Mutating a minibinder against rice serotonin N-acetyltransferase 2

A glycine, the one amino acid without a side chain, sits just past the end of a helix in chloroplastic serotonin N-acetyltransferase 2 from rice (Oryza sativa subsp. japonica). It leads into a loop of phenylalanine, proline and two arginines, part of the site addressed here by a 73-residue minibinder.

Target sequence: AVSVSDSELAARGFAVRRSSTGLDVGALNEVFARVGFPRRQEERLRRALEHSEVVWLEDSASSSAGRPVAFARAAGDGVFNAVVWDVVVEPSCQGLGLGRAVMERLVADLRGKGVSNIALYAEPRVVGFYRLLGFAMDPDAIRGMAFYRSRQQIQNTSS

Starting binder: SEEDREFRRQVRKLKRIAREMKREGNPDADRLRELIEELQAARGDKPKFYETLSKINQIVYEYRGFMYQVLPP

In silico complex, binder last:
């Protein structure tokens, strides 16, 4: 179930999109920057999007096609596992439930494909948002681990 | 306030990263320190704050190779 229907979003000027086809990657980069995410090289971002399930809301009032006001993606195998990345909402459009709207749809799309292991990494201050969507912190003492390049630093200057 | 405490915690974390980068001779270490000062000065200016944070996260991501999900509610 979704907190707001596609038709209700459309009445507010927000069209639901599920493909990166037609997405203005430059505009997405500027939304990233406006919420403090790093801008990415556009060609690399396009490649990442080709390997992602995406949900985004297009601003129907924009003079330019493909301008996102909310966006989320998940990278995975389409079968077993996915990790959610890059959940953003245009600052002027925050507080309207759009982040929840894209996340609800992304999770539903993944579950509809049979993907059961849907994960993410969140800073503490946003854990509550994701908990309302059904995510939970480490219930079984499972540890998220990351490969940090700085910890390879015996080799750093020789590479 | 809670926001102030969270911000100070974030700044301390970023400063630790900058010092680590400096010890390793990373050429972006001084730039990161300057950006951290700009971030603190920009707290009352949301566009400037988030643009500065974007630049910080670009350096940190290139250095550490990992970035957390952040979504303001």
């Amino acid at each position: 179930a979704v907190s707001v229907s596609d038709s209700e979003l459309a009445a507010r000027g927000f069209a639901v999109r599920r493909s990166s086809t037609g997405l203005d990657v430059g505009a997405l980069n500027e939304v990233f920057a406006r919420v403090g995410f790093p801008r990415r090289q556009e060609e690399r971002l396009r490649r990442a999007l080709e390997h992602s399930e995406v949900v985004w809301l297009e601003d129907s009032a924009s003079s330019s096609a493909g301008r996102p006001v909310a966006f989320a993606r998940a990278a995975g195998d389409g079968v077993f596992n996915a990790v959610v990345w890059d959940v953003v909402v245009e600052p002027s459009c925050q507080g309207l439930g759009l982040g929840r709207a894209v996340m609800e749809r992304l999770v539903a799309d993944l579950r509809g494909k049979g993907v059961s292991n849907i994960a993410l990494y969140a800073e503490p201050r946003v854990v509550g948002f994701y908990r309302l969507l059904g995510f939970a912190m480490d219930p079984d003492a499972i540890r998220g681990m990351a490969f940090y390049r700085s910890r390879q630093q015996i080799q750093n200057t020789s590479s | 306030s809670e926001e102030d405490r969270e911000f100070r915690r974030q700044v301390r974390k970023l400063k630790r990263i900058a010092r680590e980068m400096k010890r390793e001779g990373n050429p972006d270490a001084d730039r990161l320190r300057e950006l951290i000062e700009e971030l603190q000065a920009a707290r009352g200016d949301k566009p400037k704050f988030y643009e500065t944070l974007s630049k910080i996260n670009q350096i940190v991501y290139e250095y550490r190779g990992f970035m957390y999900q952040v979504l303001p509610p």

The binder lays its third helix against the target's Ala33 to Arg39, and the loop and strand that follow reach toward the target's Tyr121 and Glu123. Each round mutates the parent sequence, the best binder so far, and is compared with it. All structures and outcomes come from computer predictions assessed at the interface, and none is measured.

Round 1 makes L53Y in the third helix, where the binder's Leu53 rests against the target's Gly36. The variant ranks worse and is dropped. Tyrosine only grazes the glycine, which suggests that its long, rigid ring fits this stretch of backbone less well than leucine.

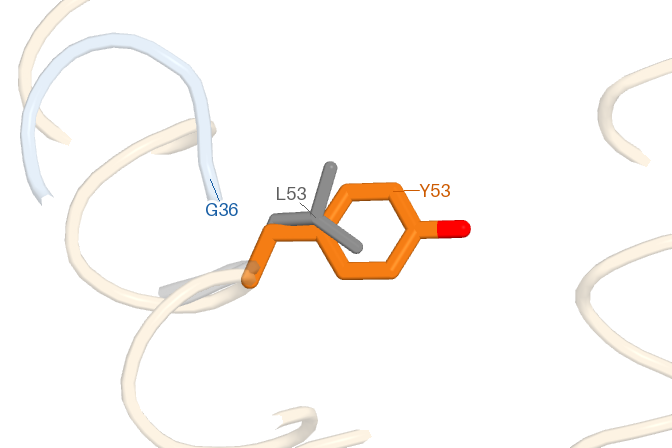
L53Y beside the target's Gly36, with the old side chain in gray, the new one in orange and the target in blue. Here and below, any dashes link polar atoms that lie close in one sampled model; the discussion ignores those that don't recur across predictions.

Round 2 combines R64T and Q69Y. The binder's Arg64 lies against the target's Tyr148. Gln69, in the strand, hydrogen bonds to the backbone of target Val84 and Val87, contacts Trp85 and Tyr121, and pairs backbone to backbone with Tyr121 and Glu123. The pair ranks better and enters the parent sequence. The pose shifts, with Thr64 still on Tyr148 and Tyr69 now against the target's Phe37, Glu123 and Val126. An aromatic ring covering nonpolar surface may outweigh the lost hydrogen bonds, though neither mutation can be credited alone.

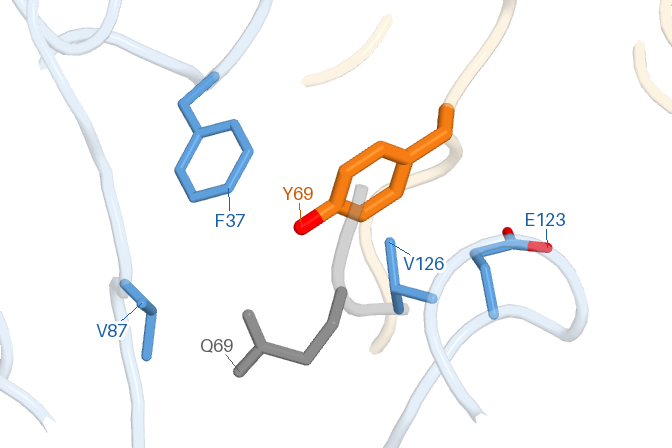
Q69Y with target Phe37, Val87, Glu123 and Val126, the old binder laid onto the new pose.

Round 3 brings N57I and L71D. The binder's Asn57 hydrogen bonds to the backbone of target Gly36 and touches Pro38, while Leu71 now leans on target Arg125. Together the mutations are predicted to be very damaging, and both are discarded. Ile57 keeps the proline contact but has no side-chain group for the hydrogen bond, and the binder's Glu62 loses its backbone bond to target Arg149. Asp71 gains a salt bridge to Arg125, yet may also bring negative charge near the target's Glu123. Either mutation could be responsible.

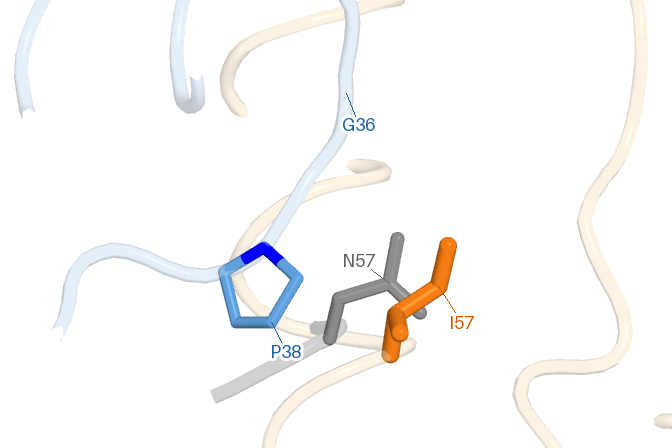
N57I next to the target's Gly36 and Pro38.

In round 4, E6D shortens a first-helix glutamate that forms a salt bridge with target Arg125, and Y69P replaces the ring lying on Phe37, Glu123 and Val126. This design ranks worse, so the parent sequence stands. Asp6 makes no stable contact, and Pro69 retains only Phe37. Proline offers less surface and lacks the backbone NH a strand normally uses, but the lost salt bridge may matter too.

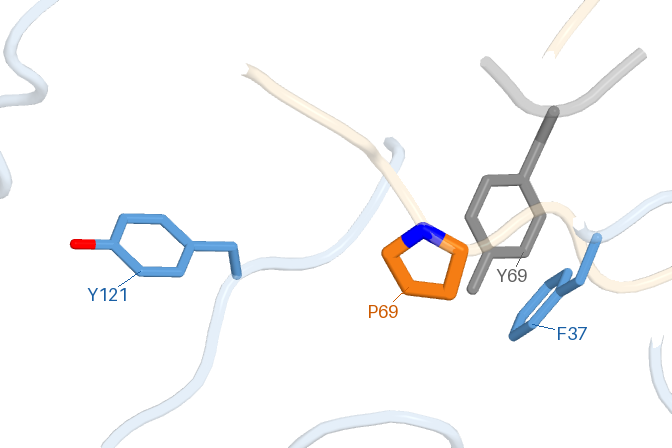
Y69P with target Phe37 and Tyr121, the old binder superimposed on the new pose.

Round 5 makes L71R alone, changing the loop leucine that touches the target's Arg125. The mutation is predicted to be advantageous and joins R64T and Q69Y in the parent sequence. In a shifted pose, Arg71 forms a salt bridge with target Glu123 while still lying against Arg125. The new charge pair apparently more than pays for placing two positive groups close together. The binder's Tyr63 also trades its contact with target Ser150 for a backbone hydrogen bond to Arg149.

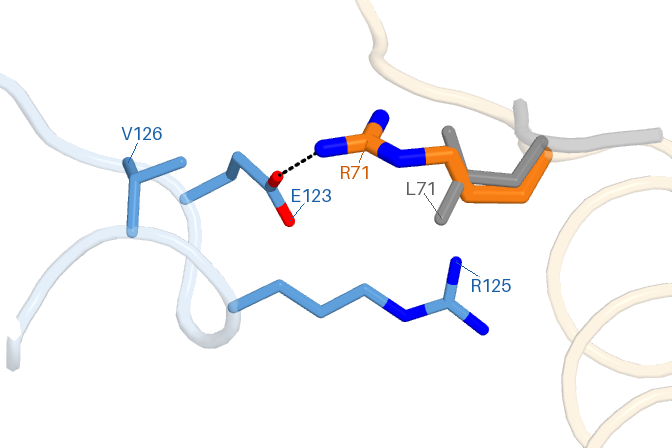
L71R among the target's Glu123, Arg125 and Val126.

Round 6 tests K48A, at a third-helix lysine with no lasting target contact. The ranking is about level, and the parent sequence is kept. Alanine makes no contact either. The binder's Phe66 picks up target Tyr148 and Tyr63 loses its bond to Arg149, with little net effect.

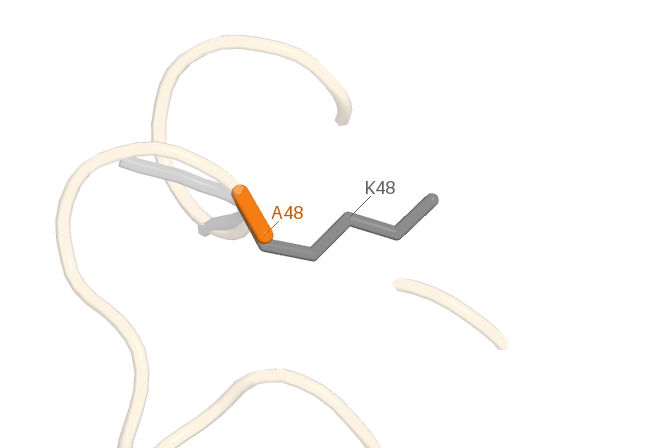
K48A, with no target residue near enough to draw.

Round 7 pairs E62R with R71M. The binder's Glu62 makes a backbone hydrogen bond to target Arg149, and Arg71 holds the salt bridge to Glu123. The result ranks worse and is set aside. As the pose moves, Arg62 disengages and Tyr63 also lets go of Arg149. Met71 still touches Arg125 but, being uncharged, cannot form the salt bridge. Both ends of this segment lose polar contacts, so the cost may be shared.

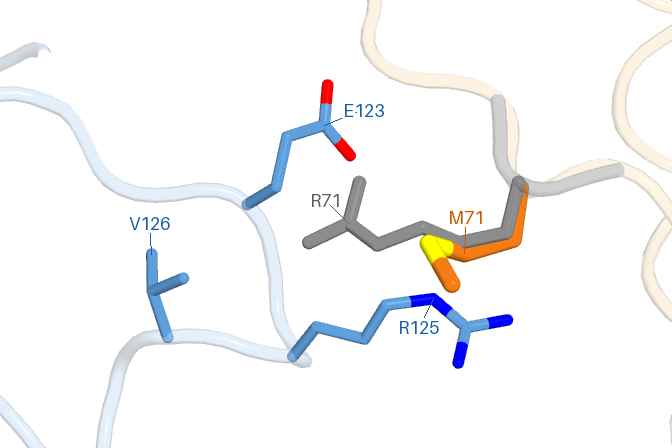
R71M with the target's Glu123, Arg125 and Val126.

Round 8 exchanges basic residues with K15R and R31K, in the binder's first and second helices, where neither residue steadily touches the target. Both are predicted to be tolerated, with no gain that would displace the parent sequence. The replacements keep the same charge and also stay off the interface.

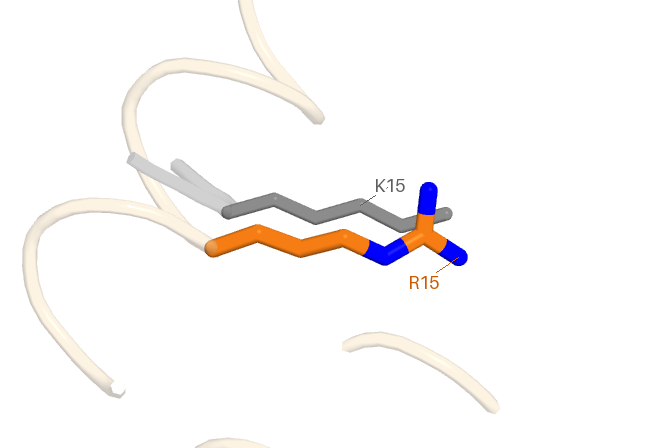
K15R, with no target residue in drawing range.

Round 9 applies E20D and E62V. The binder's Glu20 only brushes target Tyr148, Arg151 and Ile154, while Glu62 has its backbone bond to Arg149. The combination ranks worse and is not kept. Asp20 gains a salt bridge with Arg151, but Val62 and Tyr63 are both left without their bonds to Arg149. Valine, branched next to the backbone and poorly suited to helices, may disturb the end of the third helix. A new salt bridge does not guarantee a better design.

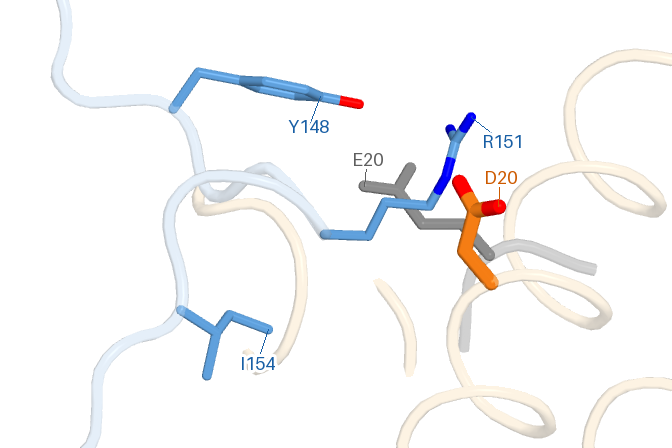
E20D near the target's Tyr148, Arg151 and Ile154.

Round 10 takes K15R by itself, again changing a lysine with no steady target contact. The design ranks about the same, leaving the parent sequence in place. Arg15 finds no partner, and the changes at binder Phe66 and Tyr63 from round 6 recur, suggesting that those contacts come and go easily.

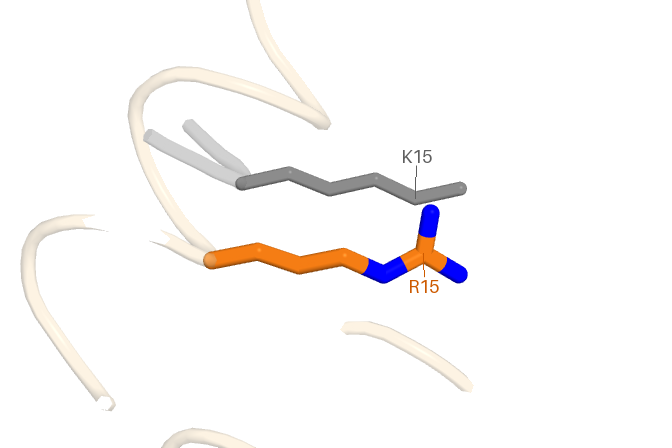
K15R as a single mutation, with no target residue close enough to show.

In round 11, K15R comes with E34K, which reverses a charge in the binder's second helix. Neither original residue engages the target. The pair is predicted to be tolerated but offers no advantage and is not adopted. Both new side chains stay clear of the target, which probably explains why the reversal matters so little.

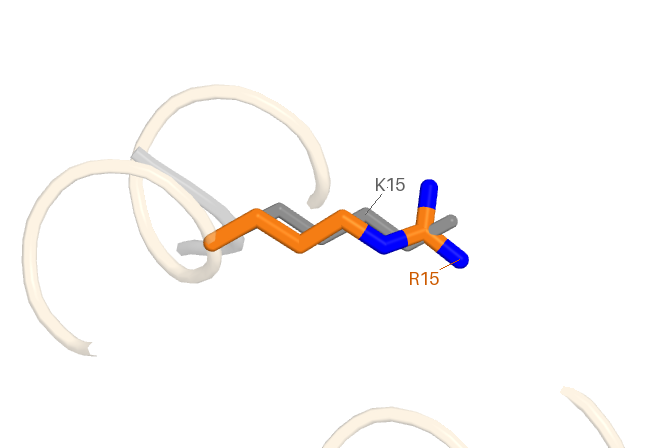
K15R from the pair with E34K, with no target residue close enough to draw.

Round 12 changes neighbors in the third helix with Y61D and E62R. The binder's Tyr61 lightly touches target Pro38 and Arg40, and Glu62 bonds to Arg149. This variant ranks far worse and is dropped. The pose shifts so that Asp61 takes over the backbone bond and Arg62 scarcely reaches Arg149. The binder's Val70 gains target Trp85 and Val87, but Met67 leaves Phe37 and Arg71 no longer rests on Arg125. Repulsion between Arg62 and Arg149, loss of the tyrosine ring, or both could drive this rearrangement.

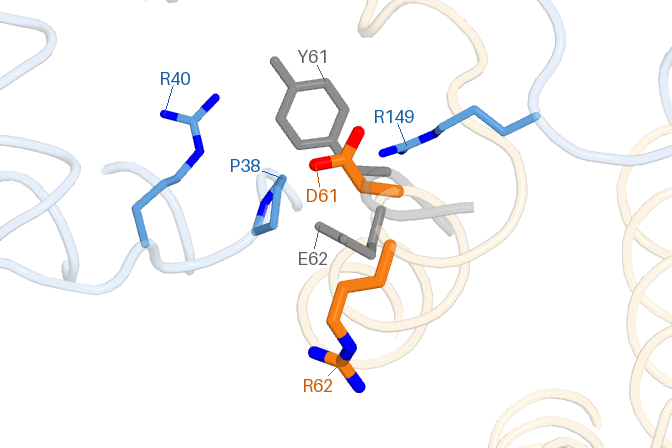
Y61D and E62R with the target's Pro38, Arg40 and Arg149.

Round 13 isolates R31K, at a second-helix arginine without a stable target contact. The ranking hardly moves, and the parent sequence stays. Lys31 likewise touches nothing consistently, in agreement with round 8.

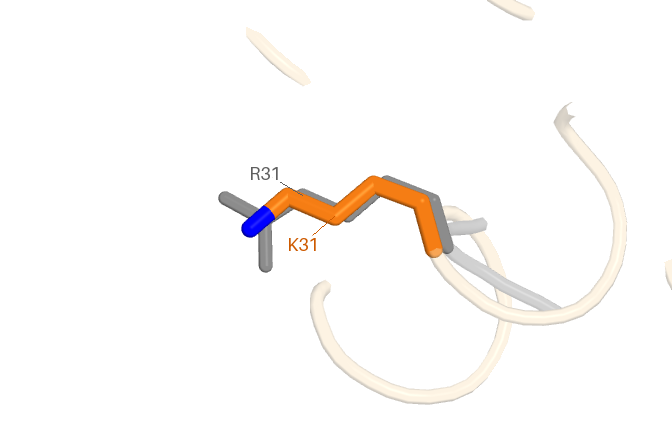
R31K, with no target residue near enough to show.

Round 14 introduces E6A and S54A. The binder's Glu6 by now only skims target Arg125, whereas Ser54 sits against Ala33 and Gly36 and hydrogen bonds to the backbone of Phe37. The pair is predicted to be damaging and is discarded. Ala6 still skims Arg125, and Ala54 keeps the packing but loses the hydrogen bond. The missing hydroxyl is the likelier cause, although S54A is not tested alone.

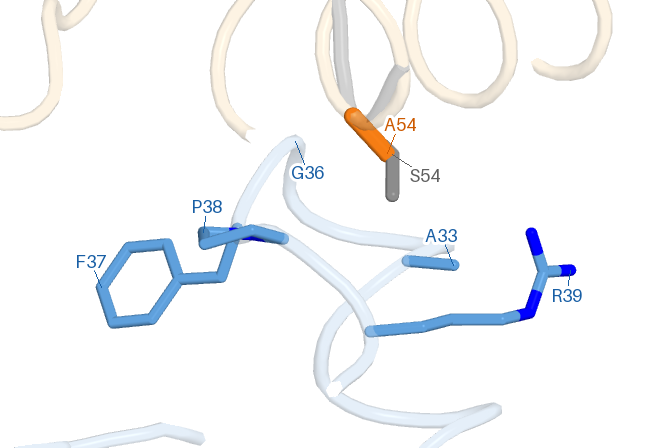
S54A beside the target's Ala33, Gly36, Phe37, Pro38 and Arg39.

Round 15 tries E34K alone, on the second-helix glutamate that has no lasting target contact. It ranks on a par with the parent sequence, which is retained. Lys34 finds no partner, and the binder's Tyr63 again gives up its bond to target Arg149 at no evident cost.

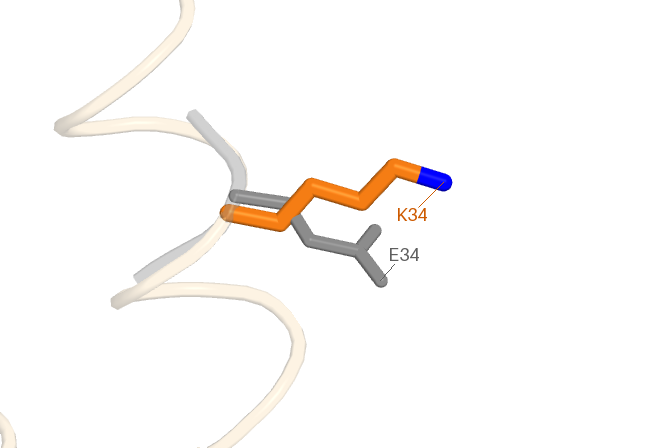
E34K, with no target residue within drawing distance.

Round 16 adds a hydroxyl through F66Y, at the binder's loop phenylalanine that nestles against target Tyr121 and Ala146. The mutation is predicted to be highly damaging and is not carried forward. Tyr66 keeps only Ala146, and the pose shifts, pulling the binder's Met67 off Phe37 and Pro38, and Arg71 off Arg125. This spot probably lacks either room or a hydrogen-bonding partner for the hydroxyl.

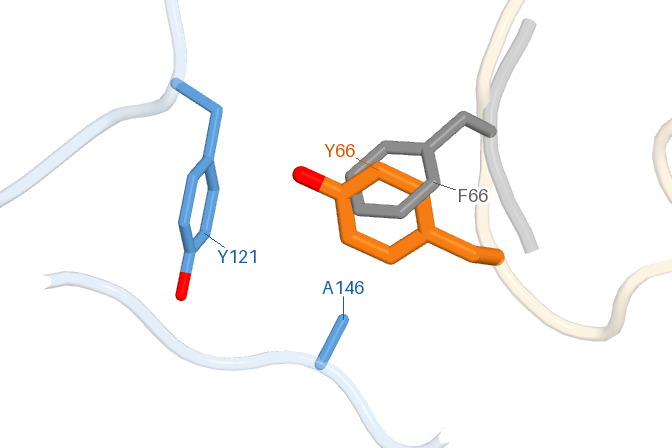
F66Y with the target's Tyr121 and Ala146.

Round 17 combines D28K, at a second-helix aspartate with no steady target contact, and E62N, at the glutamate bonded to target Arg149. The design ranks far worse, and the parent sequence remains. Lys28 stays off the target, while in a shifted pose Asn62 barely meets Arg149 and Tyr63 loses its bond there. Arginine, valine and asparagine at position 62 all lack the negative charge, which may help hold the binder near Arg149. That remains an inference, since the bond uses Glu62's backbone and every replacement comes with a second mutation.

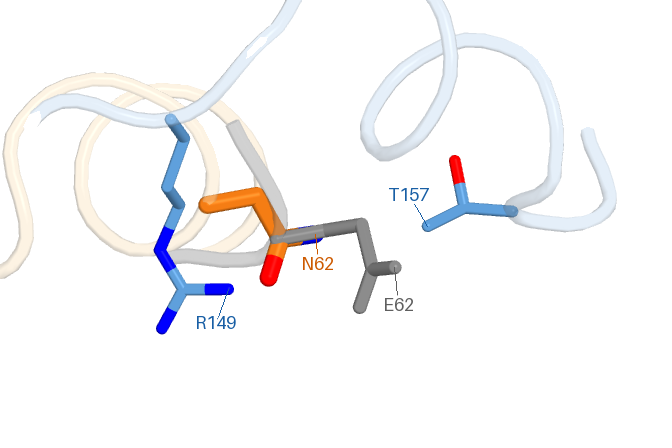
E62N near the target's Arg149 and Thr157.

The best design is the one from round 5, carrying R64T, Q69Y and L71R. It ranks far better than the starting binder, and its interface is predicted with confidence.

Final binder: SEEDREFRRQVRKLKRIAREMKREGNPDADRLRELIEELQAARGDKPKFYETLSKINQIVYEYTGFMYYVRPP

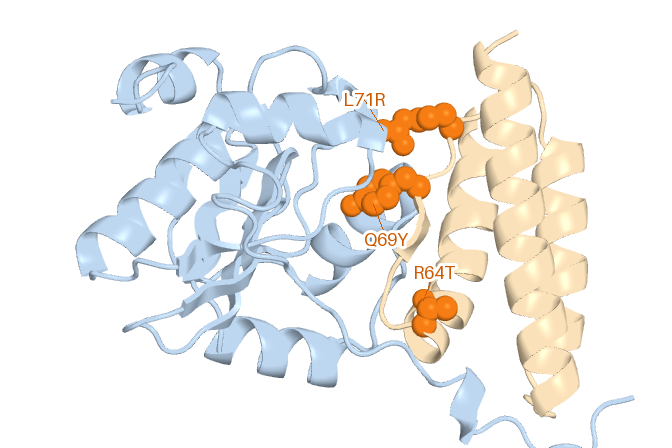
The whole final complex, with the target in pale blue, the binder in pale orange and the side chains that differ from the start as orange spheres.

Along the target's Gly36 loop, the predictions favor compact binder side chains: Leu53 for packing, and Ser54 and Asn57 for hydrogen bonds to the target backbone. The binder's Tyr50 on Arg34 and Val35, Glu51 paired with Arg39, Gln58 on Pro38 and Met67 on Phe37 and Pro38 complete this patch, though none is tested by mutation.

Further along the binder, they favor glutamate at 62 near target Arg149, phenylalanine at 66 against Tyr121 and Ala146, tyrosine at 69 over Phe37 (gained together with Thr64 on Tyr148), and a long, positive side chain at 71 to pair with Glu123. They disfavor tyrosine at 53 or 66 and, on the less direct evidence of paired mutations, proline at 69, loss of the polar groups at 54 and 57, and loss of the charges at 62 and 71. Binder positions 15, 31, 34 and 48 accept the substitutions tried, with no predicted gain.